A phenylalanine on one helix of bacterial adenylate kinase marked this binding site, with hydrophobic side chains from the starting nanobody's CDR2 gathered around its ring. Every complex described here was modelled, and every binding outcome was predicted from those models rather than measured.

The target sequence was: MTDAFPKRLKAFVLFGAPGSGKGTQGRVLGEIPGFFHCACGDVFRALDTNSELGKKFVEVSSTGQLIPDEMTVELWVAQVKKWIDSGVYSPDSDIILLDGIPRSLNQAKILDQYVDVIQVIHLSCPDREELVRRMKRRAVKENRLDDANEETINKRIATYEAETKPMLEFYSEDAIANIDALQTPVKTLSDILNKITKLDL

The starting nanobody was: EVQLVESGGGLVQPGGSLTLSCAASGFTLDDADQAWYRQAPGKKRELVAGIFMMAFIYYMDSVKGRFTISRDNAKNSVYLQMNSLRAEDTAVYYCATTEVLGGTSAFVWGQGTLVTVSS

Computed backbone of the complex, before any changes:
């Protein structure tokens, strides 16, 4: 595991609050040649419970214990190796875009052994009131009256911010690009691309 | 004040169906692992079904094809649809989730809801 890759993989990390459009932006960026979209869901969706790692996962989960962050990263490494072996991801030419991992500070520290995070793309919502209005309109449009409550929405945003802040502080301040996610998807993408094109890739 | 509240348990005949609900408060389920465990009298608690790492869905062998776990992030709730119930499914069912507290994950349990499968 410690020598899983010849060198640390060049990576971007994508963070975004609920309602930020993170999934949309991640999928679009992944279609750009030279980028490989690594969605956490895709890594773990096909976990083989008959594999050695899959059996360990089931054993830990069956006892009501937390899945260790080390195991989470171990599973991630195993799947990335499969993508390298199949040619789907080429670490010499592709930047891996991490979407949905890391999910905690401890996980970020462990993952840092395997990836060189050269950019953190943080889809932030600097206008809290507009984010609340956007989430309310979406909840009403989707007939989810429980989510239309402004207090509930504000609590969700605050919880996300409190959980994400330690991870952002782990990364270098100059590696973090704060992108206003309340713009149209095209304008948000334009701002992301502007940051990316300034990097020495 | 993180809490999980289960509901939907009750008495049902063999072959019947129940939907268990688990409502979360004090945190958002979006990024958490969610699981249903059960404990029958005289037995150890066992994992029934789970949604792990946002996408991986697990079922214990005896419930595959009969039970379906799902979540509704808009309602901050996770569900267990139980079909074709058997007497062996009689147990107290517990909802559990992980929560990230300052960069560290913690496991949170509900109080449990009783499911009884009998004629």
């Amino acid at each position: 595991m410690t020598d899983a890759f010849p060198k640390r993989l060049k990576a971007f990390v994508l963070f975004g609050a609920p309602g930020s459009g993170k999934g949309t932006q991640g999928r679009v960026l992944g279609e750009i040649p030279g980028f490989f979209h690594c969605a956490c869901g895709d890594v773990f969706r096909a976990l083989d419970t008959n594999s050695e790692l899959g059996k360990k996962f089931v054993e830990v989960s069956s006892t009501g214990q937390l899945i260790p962050d080390e195991m989470t990263v171990e599973l991630w490494v195993a799947q990335v190796k499969k993508w390298i072996d199949s040619g789907v991801y080429s670490p010499d030419s592709d930047i891996i875009l991490l979407d949905g991992i890391p999910r905690s500070l401890n996980q970020a520290k462990i993952l840092d052994q395997y990836v060189d995070v050269i950019q953190v793309i943080h889809l932030s919502c600097p206008d809290r009131e507009e984010l609340v209005r956007r989430m309310k309109r979406r909840a009403v449009k989707e007939n989810r009256l429980d989510d239309a409550n402004e207090e509930t929405i504000n609590k969700r945003i605050a919880t996300y911010e409190a959980e994400t802040k330690p991870m952002l502080e782990f990364y270098s301040e100059d590696a973090i690009a704060n992108i206003d996610a309340l713009q149209t998807p095209v304008k948000t993408l334009s701002d992301i691309l502007n940051k990316i094109t300034k990097l020495d890739l | 004040e993180v809490q999980l509240v289960e509901s939907g348990g009750g008495l049902v005949q063999p072959g019947g169906s129940l939907t268990l609900s688990c409502a979360a408060s004090g945190f958002t389920l979006d990024d958490a692992d969610q699981a249903w465990y059960r404990q029958a009298p005289g037995k150890k608690r066992e994992l029934v079904a789970g949604i792990f790492m946002m996408a991986f869905i697990y079922y214990m062998d005896s419930v595959k094809g009969r039970f379906t776990i799902s979540r509704d992030n808009a309602k901050n709730s996770v569900y267990l649809q139980m079909n074709s119930l058997r007497a062996e499914d009689t147990a107290v069912y517990y909802c559990a989730t992980t929560e990230v507290l300052g960069g560290t994950s913690a496991f949170v349990w509900g109080q449990g809801t009783l499911v009884t499968v009998s004629s």

Numbering runs sequentially along each chain, not by an antibody scheme. That phenylalanine, target Phe57, formed a hydrophobic patch with Phe44 and Leu47, covered by the binder's Phe52, Met53 and Phe56. CDR3 and the framework lay against target Ser61 through Leu66, while the backbone of CDR1 Asp31 hydrogen-bonded to target Arg103.

The first trial, Met54Glu with Leu101Pro and Ala106Ser, was expected to leave affinity about unchanged. In CDR2, Glu54 turned a glancing contact with target Arg103 into a salt bridge and rested against Cys40. In CDR3, Pro101 gained a backbone hydrogen bond to the same arginine, while position 106 stayed peripheral. Binder Met53, however, lost target Phe57 and Leu75, so lost packing may have offset the polar gains. The starting design remained the current lead.

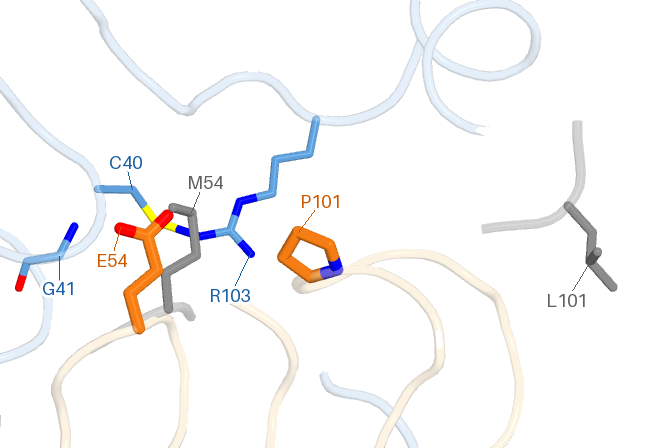
Met54Glu and Leu101Pro, with old side chains gray and new ones orange, beside target Cys40, Gly41 and Arg103 in blue. Dashes in these pictures mark polar contacts in a single prediction; the text goes by what most predictions agree on, which may be fewer bonds.

Met53Ile, Phe56Met and Ala106Trp together were computed to be unfavorable. No reliable binding geometry emerged, leaving only the old contacts to reason from. Met53 and Phe56 had both covered target Phe44 and Phe57, and their replacements, though hydrophobic, may have had the wrong shapes. A bulky tryptophan near target Leu66 could also have contributed.

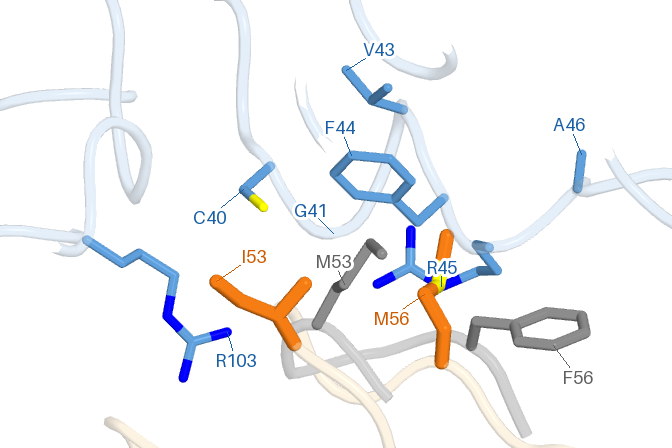
Met53Ile and Phe56Met, overlaid on the earlier pose, near target Cys40, Phe44, Arg45 and Arg103.

Pairing Thr28Asp with Phe56Lys was expected to reduce affinity, and the variant could not be placed with confidence. Thr28, in CDR1, had only grazed target Arg156 and Thr159, whereas Phe56 had nestled among Phe44, Leu47, Thr49 and Phe57. A charge in that largely nonpolar patch seemed the likelier problem, though neither substitution was tested alone.

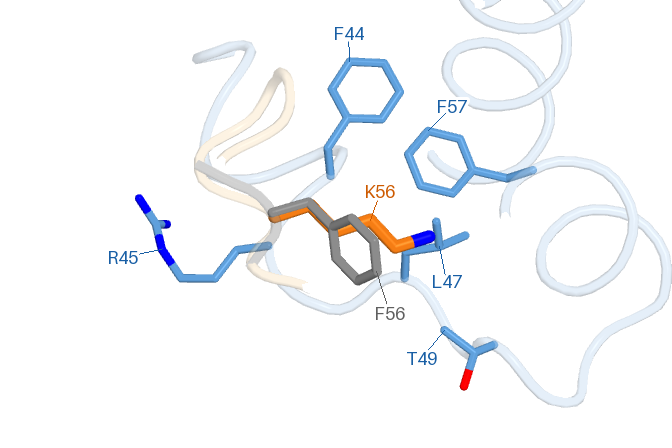
Phe56Lys, superimposed on the earlier pose, among target Phe44, Leu47, Thr49 and Phe57.

The fourth trial combined Met53Phe with Met54Glu and was computed to be favorable. Phe53 kept the methionine's contacts with target Phe44 and Phe57 and exchanged Leu75 for Thr72. Glu54 merely brushed target Gly100, without the earlier salt bridge, and binder Ala55 lost target Arg45. A rigid ring among aromatic neighbors plausibly explained the gain, but the substitutions came as a pair, and both entered the current lead.

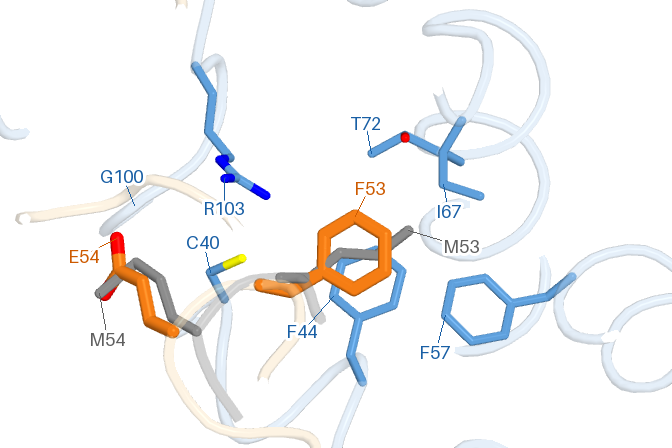
Met53Phe and Met54Glu with target Phe44, Phe57, Thr72, Gly100 and Arg103.

Thr28Gln with Phe52His was expected to reduce affinity sharply. In the current lead, Thr28 lay against target Arg156, and Phe52 against Phe57 and Ser61. The variant gave no trustworthy complex. Histidine is smaller and more polar than phenylalanine and may have covered the target's ring poorly, although the CDR1 change could have mattered too.

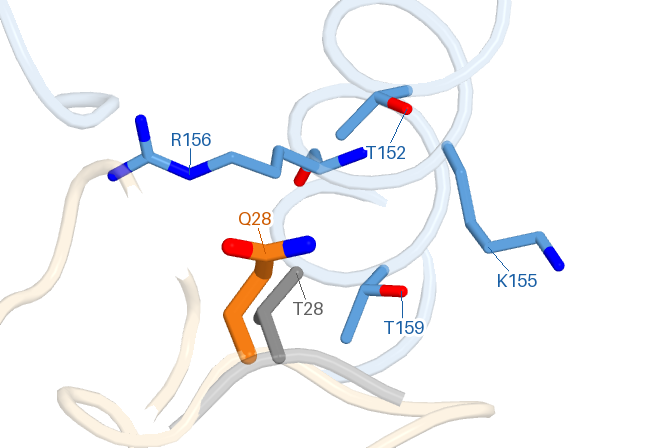
Thr28Gln, laid onto the earlier pose, beside target Lys155, Arg156 and Thr159.

Next came Phe27Tyr, Glu54Leu and Phe56Tyr, computed to be strongly unfavorable. Binder Phe27 and Glu54 had made only marginal contact, with target Thr159 and Gly100 respectively. Suspicion therefore fell on Tyr56, whose hydroxyl might have lacked a partner in the hydrophobic patch, but without a dependable model this remained an inference.

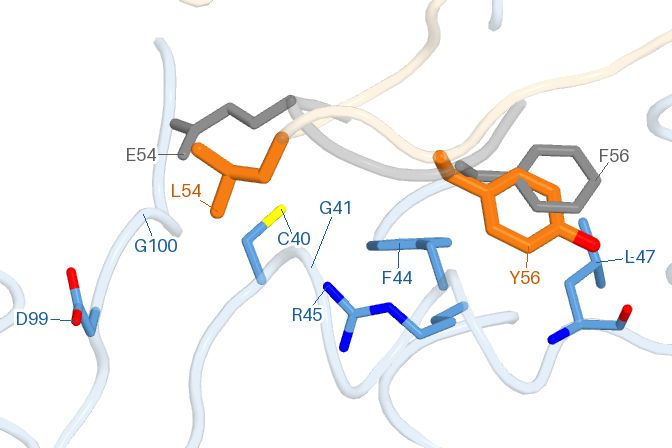
Phe56Tyr and Glu54Leu, overlaid on the earlier pose, near target Cys40, Phe44, Leu47 and Gly100.

Phe56Leu with Val100Thr was computed to be roughly neutral. Leu56 retained target Phe44, Leu47 and Phe57 while giving up Thr49, suggesting that an aliphatic side chain could do much of the ring's work. In CDR3, Thr100 skimmed target Glu163, much as valine had. Neither substitution was kept at this point.

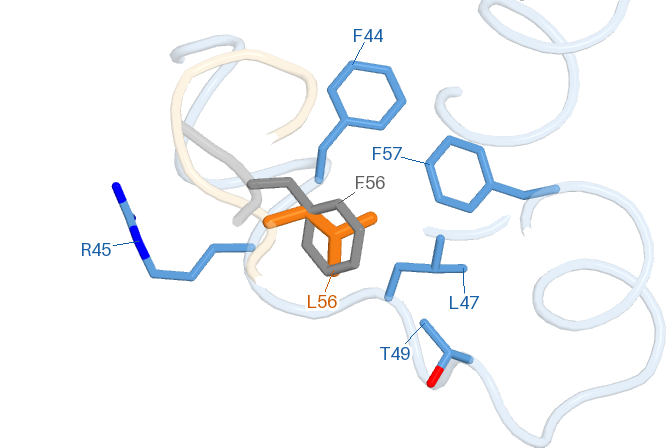
Phe56Leu among target Phe44, Leu47, Thr49 and Phe57.

For the CDR3 trio Val100Thr, Leu101Pro and Gly102Asp, the expectation was a large reduction in affinity. The original residues had lain lightly along target Arg103, Ser104, Ala162, Glu163 and Pro166, so their contacts did not explain the result, and the variant had no convincing placement. Adding proline while removing the adjacent glycine may have distorted the loop, or the aspartate may have been repelled by target Glu163.

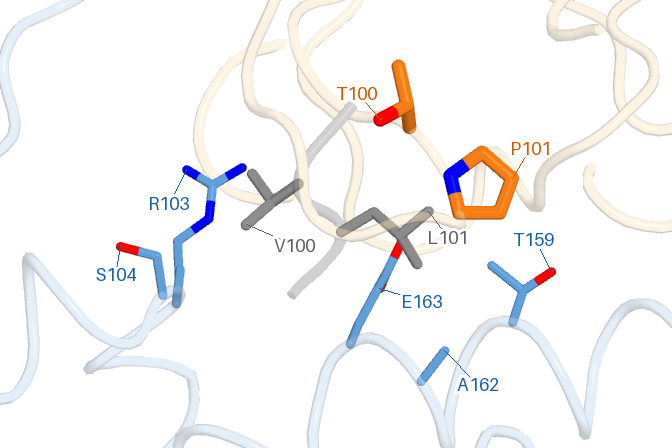
Val100Thr and Leu101Pro, superimposed on the earlier pose, near target Arg103, Ser104 and Glu163.

In the ninth trial, Val100Thr with Phe107Leu was expected to enhance affinity. Leu107, in CDR3, kept target Leu66 and shifted from Gly64 to Gln65. Thr100 stayed marginal, and binder Thr28 lost its contact with target Arg156. The smaller leucine may have fitted this target loop better, though the contacts offered no clear explanation. Both substitutions joined the current lead.

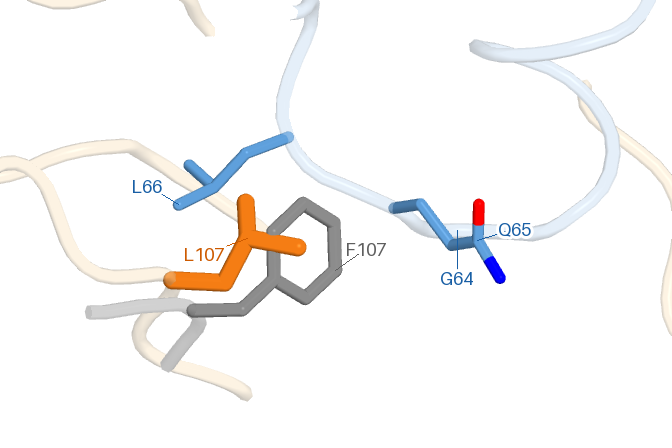
Phe107Leu against target Gly64, Gln65 and Leu66.

Phe52Arg and Phe56Ile were jointly computed to be highly unfavorable. Both original rings had touched target Phe57, and the variant could not be positioned reliably. Arginine is costly to strip of water against a nonpolar surface, and isoleucine, branching nearer the backbone, need not have fitted where leucine did.

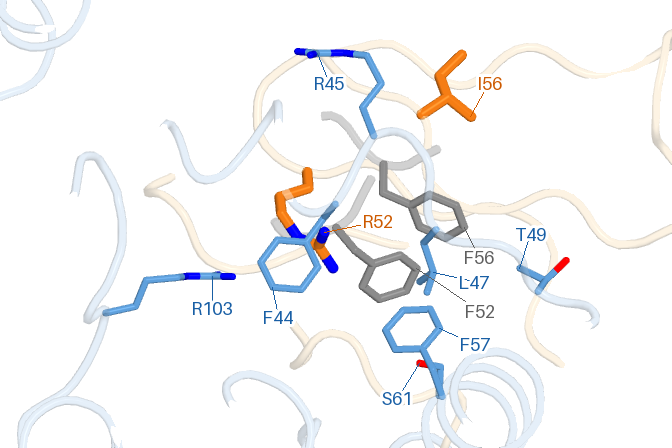
Phe56Ile and Phe52Arg, laid onto the earlier pose, near target Phe44, Leu47, Phe57 and Ser61.

At the same positions, Phe52Asp with Phe56Met was expected to reduce affinity greatly, again leaving the binding geometry uncertain. Histidine, arginine and aspartate at binder position 52 had now all accompanied large losses. Each came with another substitution, but the pattern suggested that target Phe57 needed a nonpolar partner there.

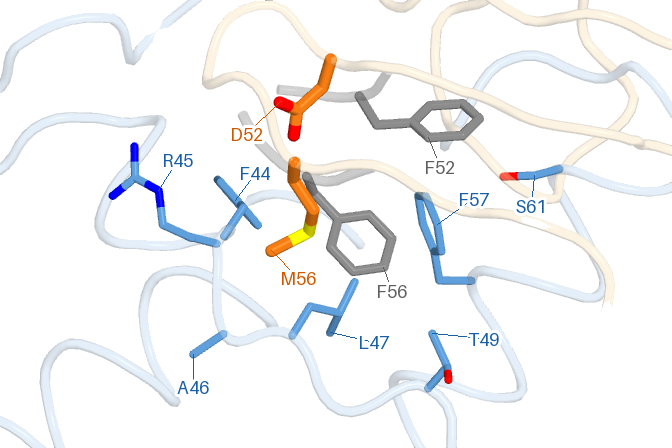
Phe56Met and Phe52Asp, overlaid on the earlier pose, near target Phe44, Thr49, Phe57 and Ser61.

The twelfth trial, Phe27Asn with Phe53Leu, was computed to be unfavorable. Leu53 still reached target Phe44 and Phe57 but not Thr72, while position 27 remained at the fringe. Renewed contacts from binder Thr28 to target Arg156 and from Ala55 to Arg45 did not compensate. Leucine may have underfilled the pocket, or losing Phe27 may have unsettled CDR1.

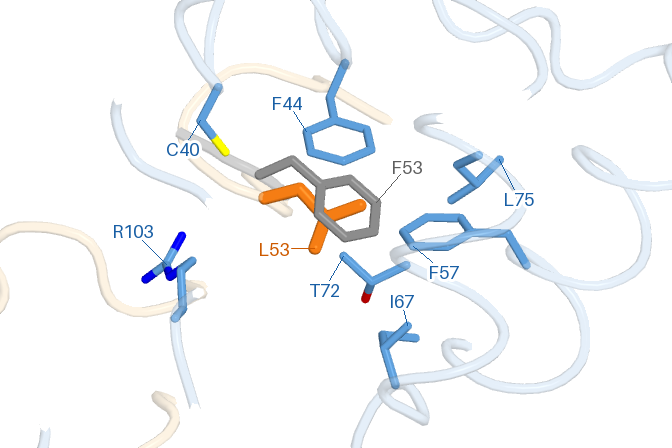
Phe53Leu among target Phe44, Phe57, Thr72 and Leu75.

Phe56Leu, Tyr58Leu and Ser105Gln together were expected to enhance affinity substantially. In CDR3, Ser105 had scarcely reached the target, but the longer glutamine lay against Leu66 and hydrogen-bonded to Asp69 and the backbone of Ile67. In CDR2, Leu56 kept target Leu47 and Phe57 but lost Phe44 and Thr49, and position 58 moved from target Val58 to Phe57. The binder's own framework Leu47 also gained a backbone hydrogen bond with target Ser62. Glutamine's reach was an attractive explanation, though it was not isolated, and all three substitutions passed into the current lead.

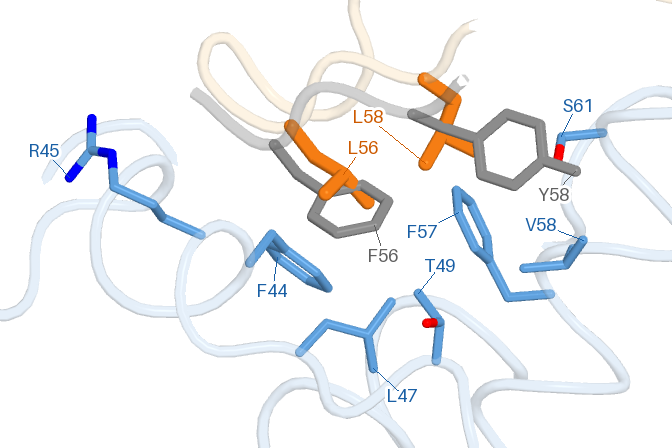
Phe56Leu and Tyr58Leu beside target Phe44, Leu47, Phe57 and Val58.

Leu56Phe, Glu99Arg and Leu101Pro followed and were computed to be favorable. In CDR3, Glu99 had made no persistent contact, whereas Arg99 formed a salt bridge with target Glu163, from which position 101 largely withdrew. The restored Phe56 regained target Thr49. CDR1 rearranged too, with Gly26 and Phe27 engaging target Thr159 as Thr28 moved to Pro18. Complementing the acidic Glu163 probably helped, but credit belonged to the set, which was carried forward.

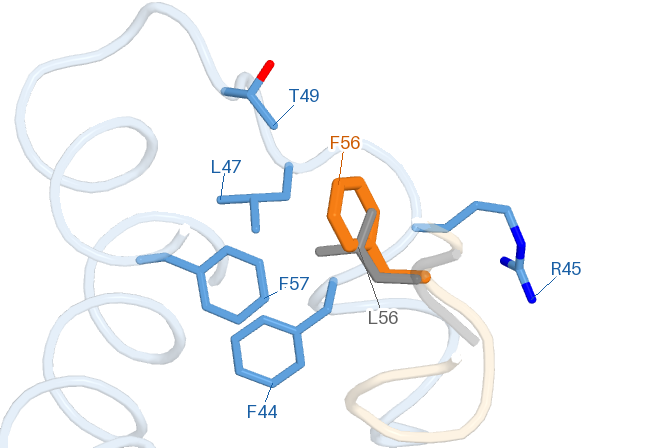
Leu56Phe among target Phe44, Leu47, Thr49 and Phe57.

With Gly26Ser and Ala106Gly, affinity was expected to fall. Ser26 touched target Lys155 but lacked glycine's backbone hydrogen bond to Thr159, while position 106 still only grazed Leu66. Binder Phe27 also lost target Thr159, and Asp31 lost its hydrogen bond to Arg103, although Pro101 gained one. Glycine may have allowed a CDR1 conformation that serine disfavored, and the pair was dropped.

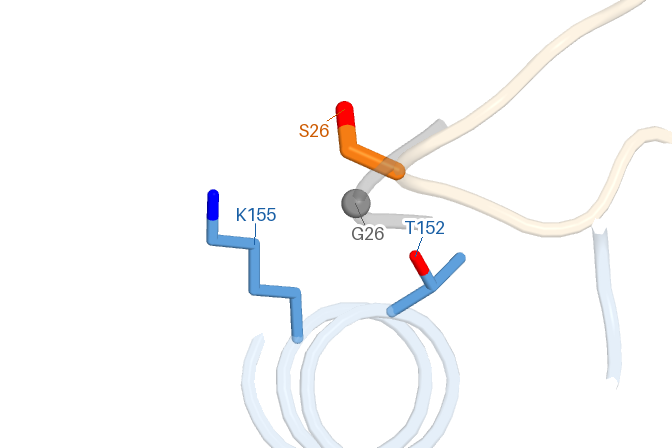
Gly26Ser near target Thr152 and Lys155.

The best design was therefore that of the fourteenth trial, computed to be far more favorable than the start and modelled with a confident interface. It carried Met53Phe, Met54Glu, Tyr58Leu, Glu99Arg, Val100Thr, Leu101Pro, Ser105Gln and Phe107Leu.

Its sequence was: EVQLVESGGGLVQPGGSLTLSCAASGFTLDDADQAWYRQAPGKKRELVAGIFFEAFILYMDSVKGRFTISRDNAKNSVYLQMNSLRAEDTAVYYCATTRTPGGTQALVWGQGTLVTVSS

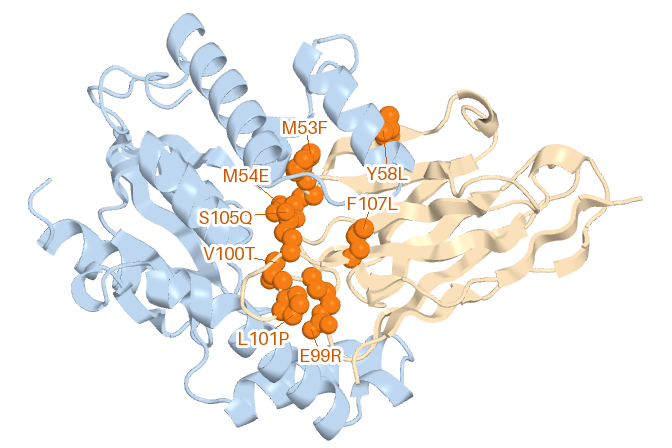
The whole final complex, with the target pale blue, the binder pale orange and side chains differing from the start as orange spheres.

Overall, the predictions favored a hydrophobic CDR2 over the target's Phe44 and Phe57 patch, with phenylalanine at binder positions 52 and 53 and phenylalanine or leucine at 56. In CDR3, the favored combinations placed leucine at 107 against target Leu66, glutamine at 105 within hydrogen-bonding reach of Ile67 and Asp69, and arginine at 99 opposite Glu163. The best model also kept CDR1 Gly26 against target Thr159, Asp31 and Asp33 at Arg103, and framework Tyr37, Leu47 and Trp109 along target Ser61 to Gly64. With the caution that substitutions always came in groups, the predictions argued against polar or charged residues at binder positions 52 and 56, methionine or isoleucine at 56, branched aliphatic residues at 53, and replacing Gly26 or Gly102.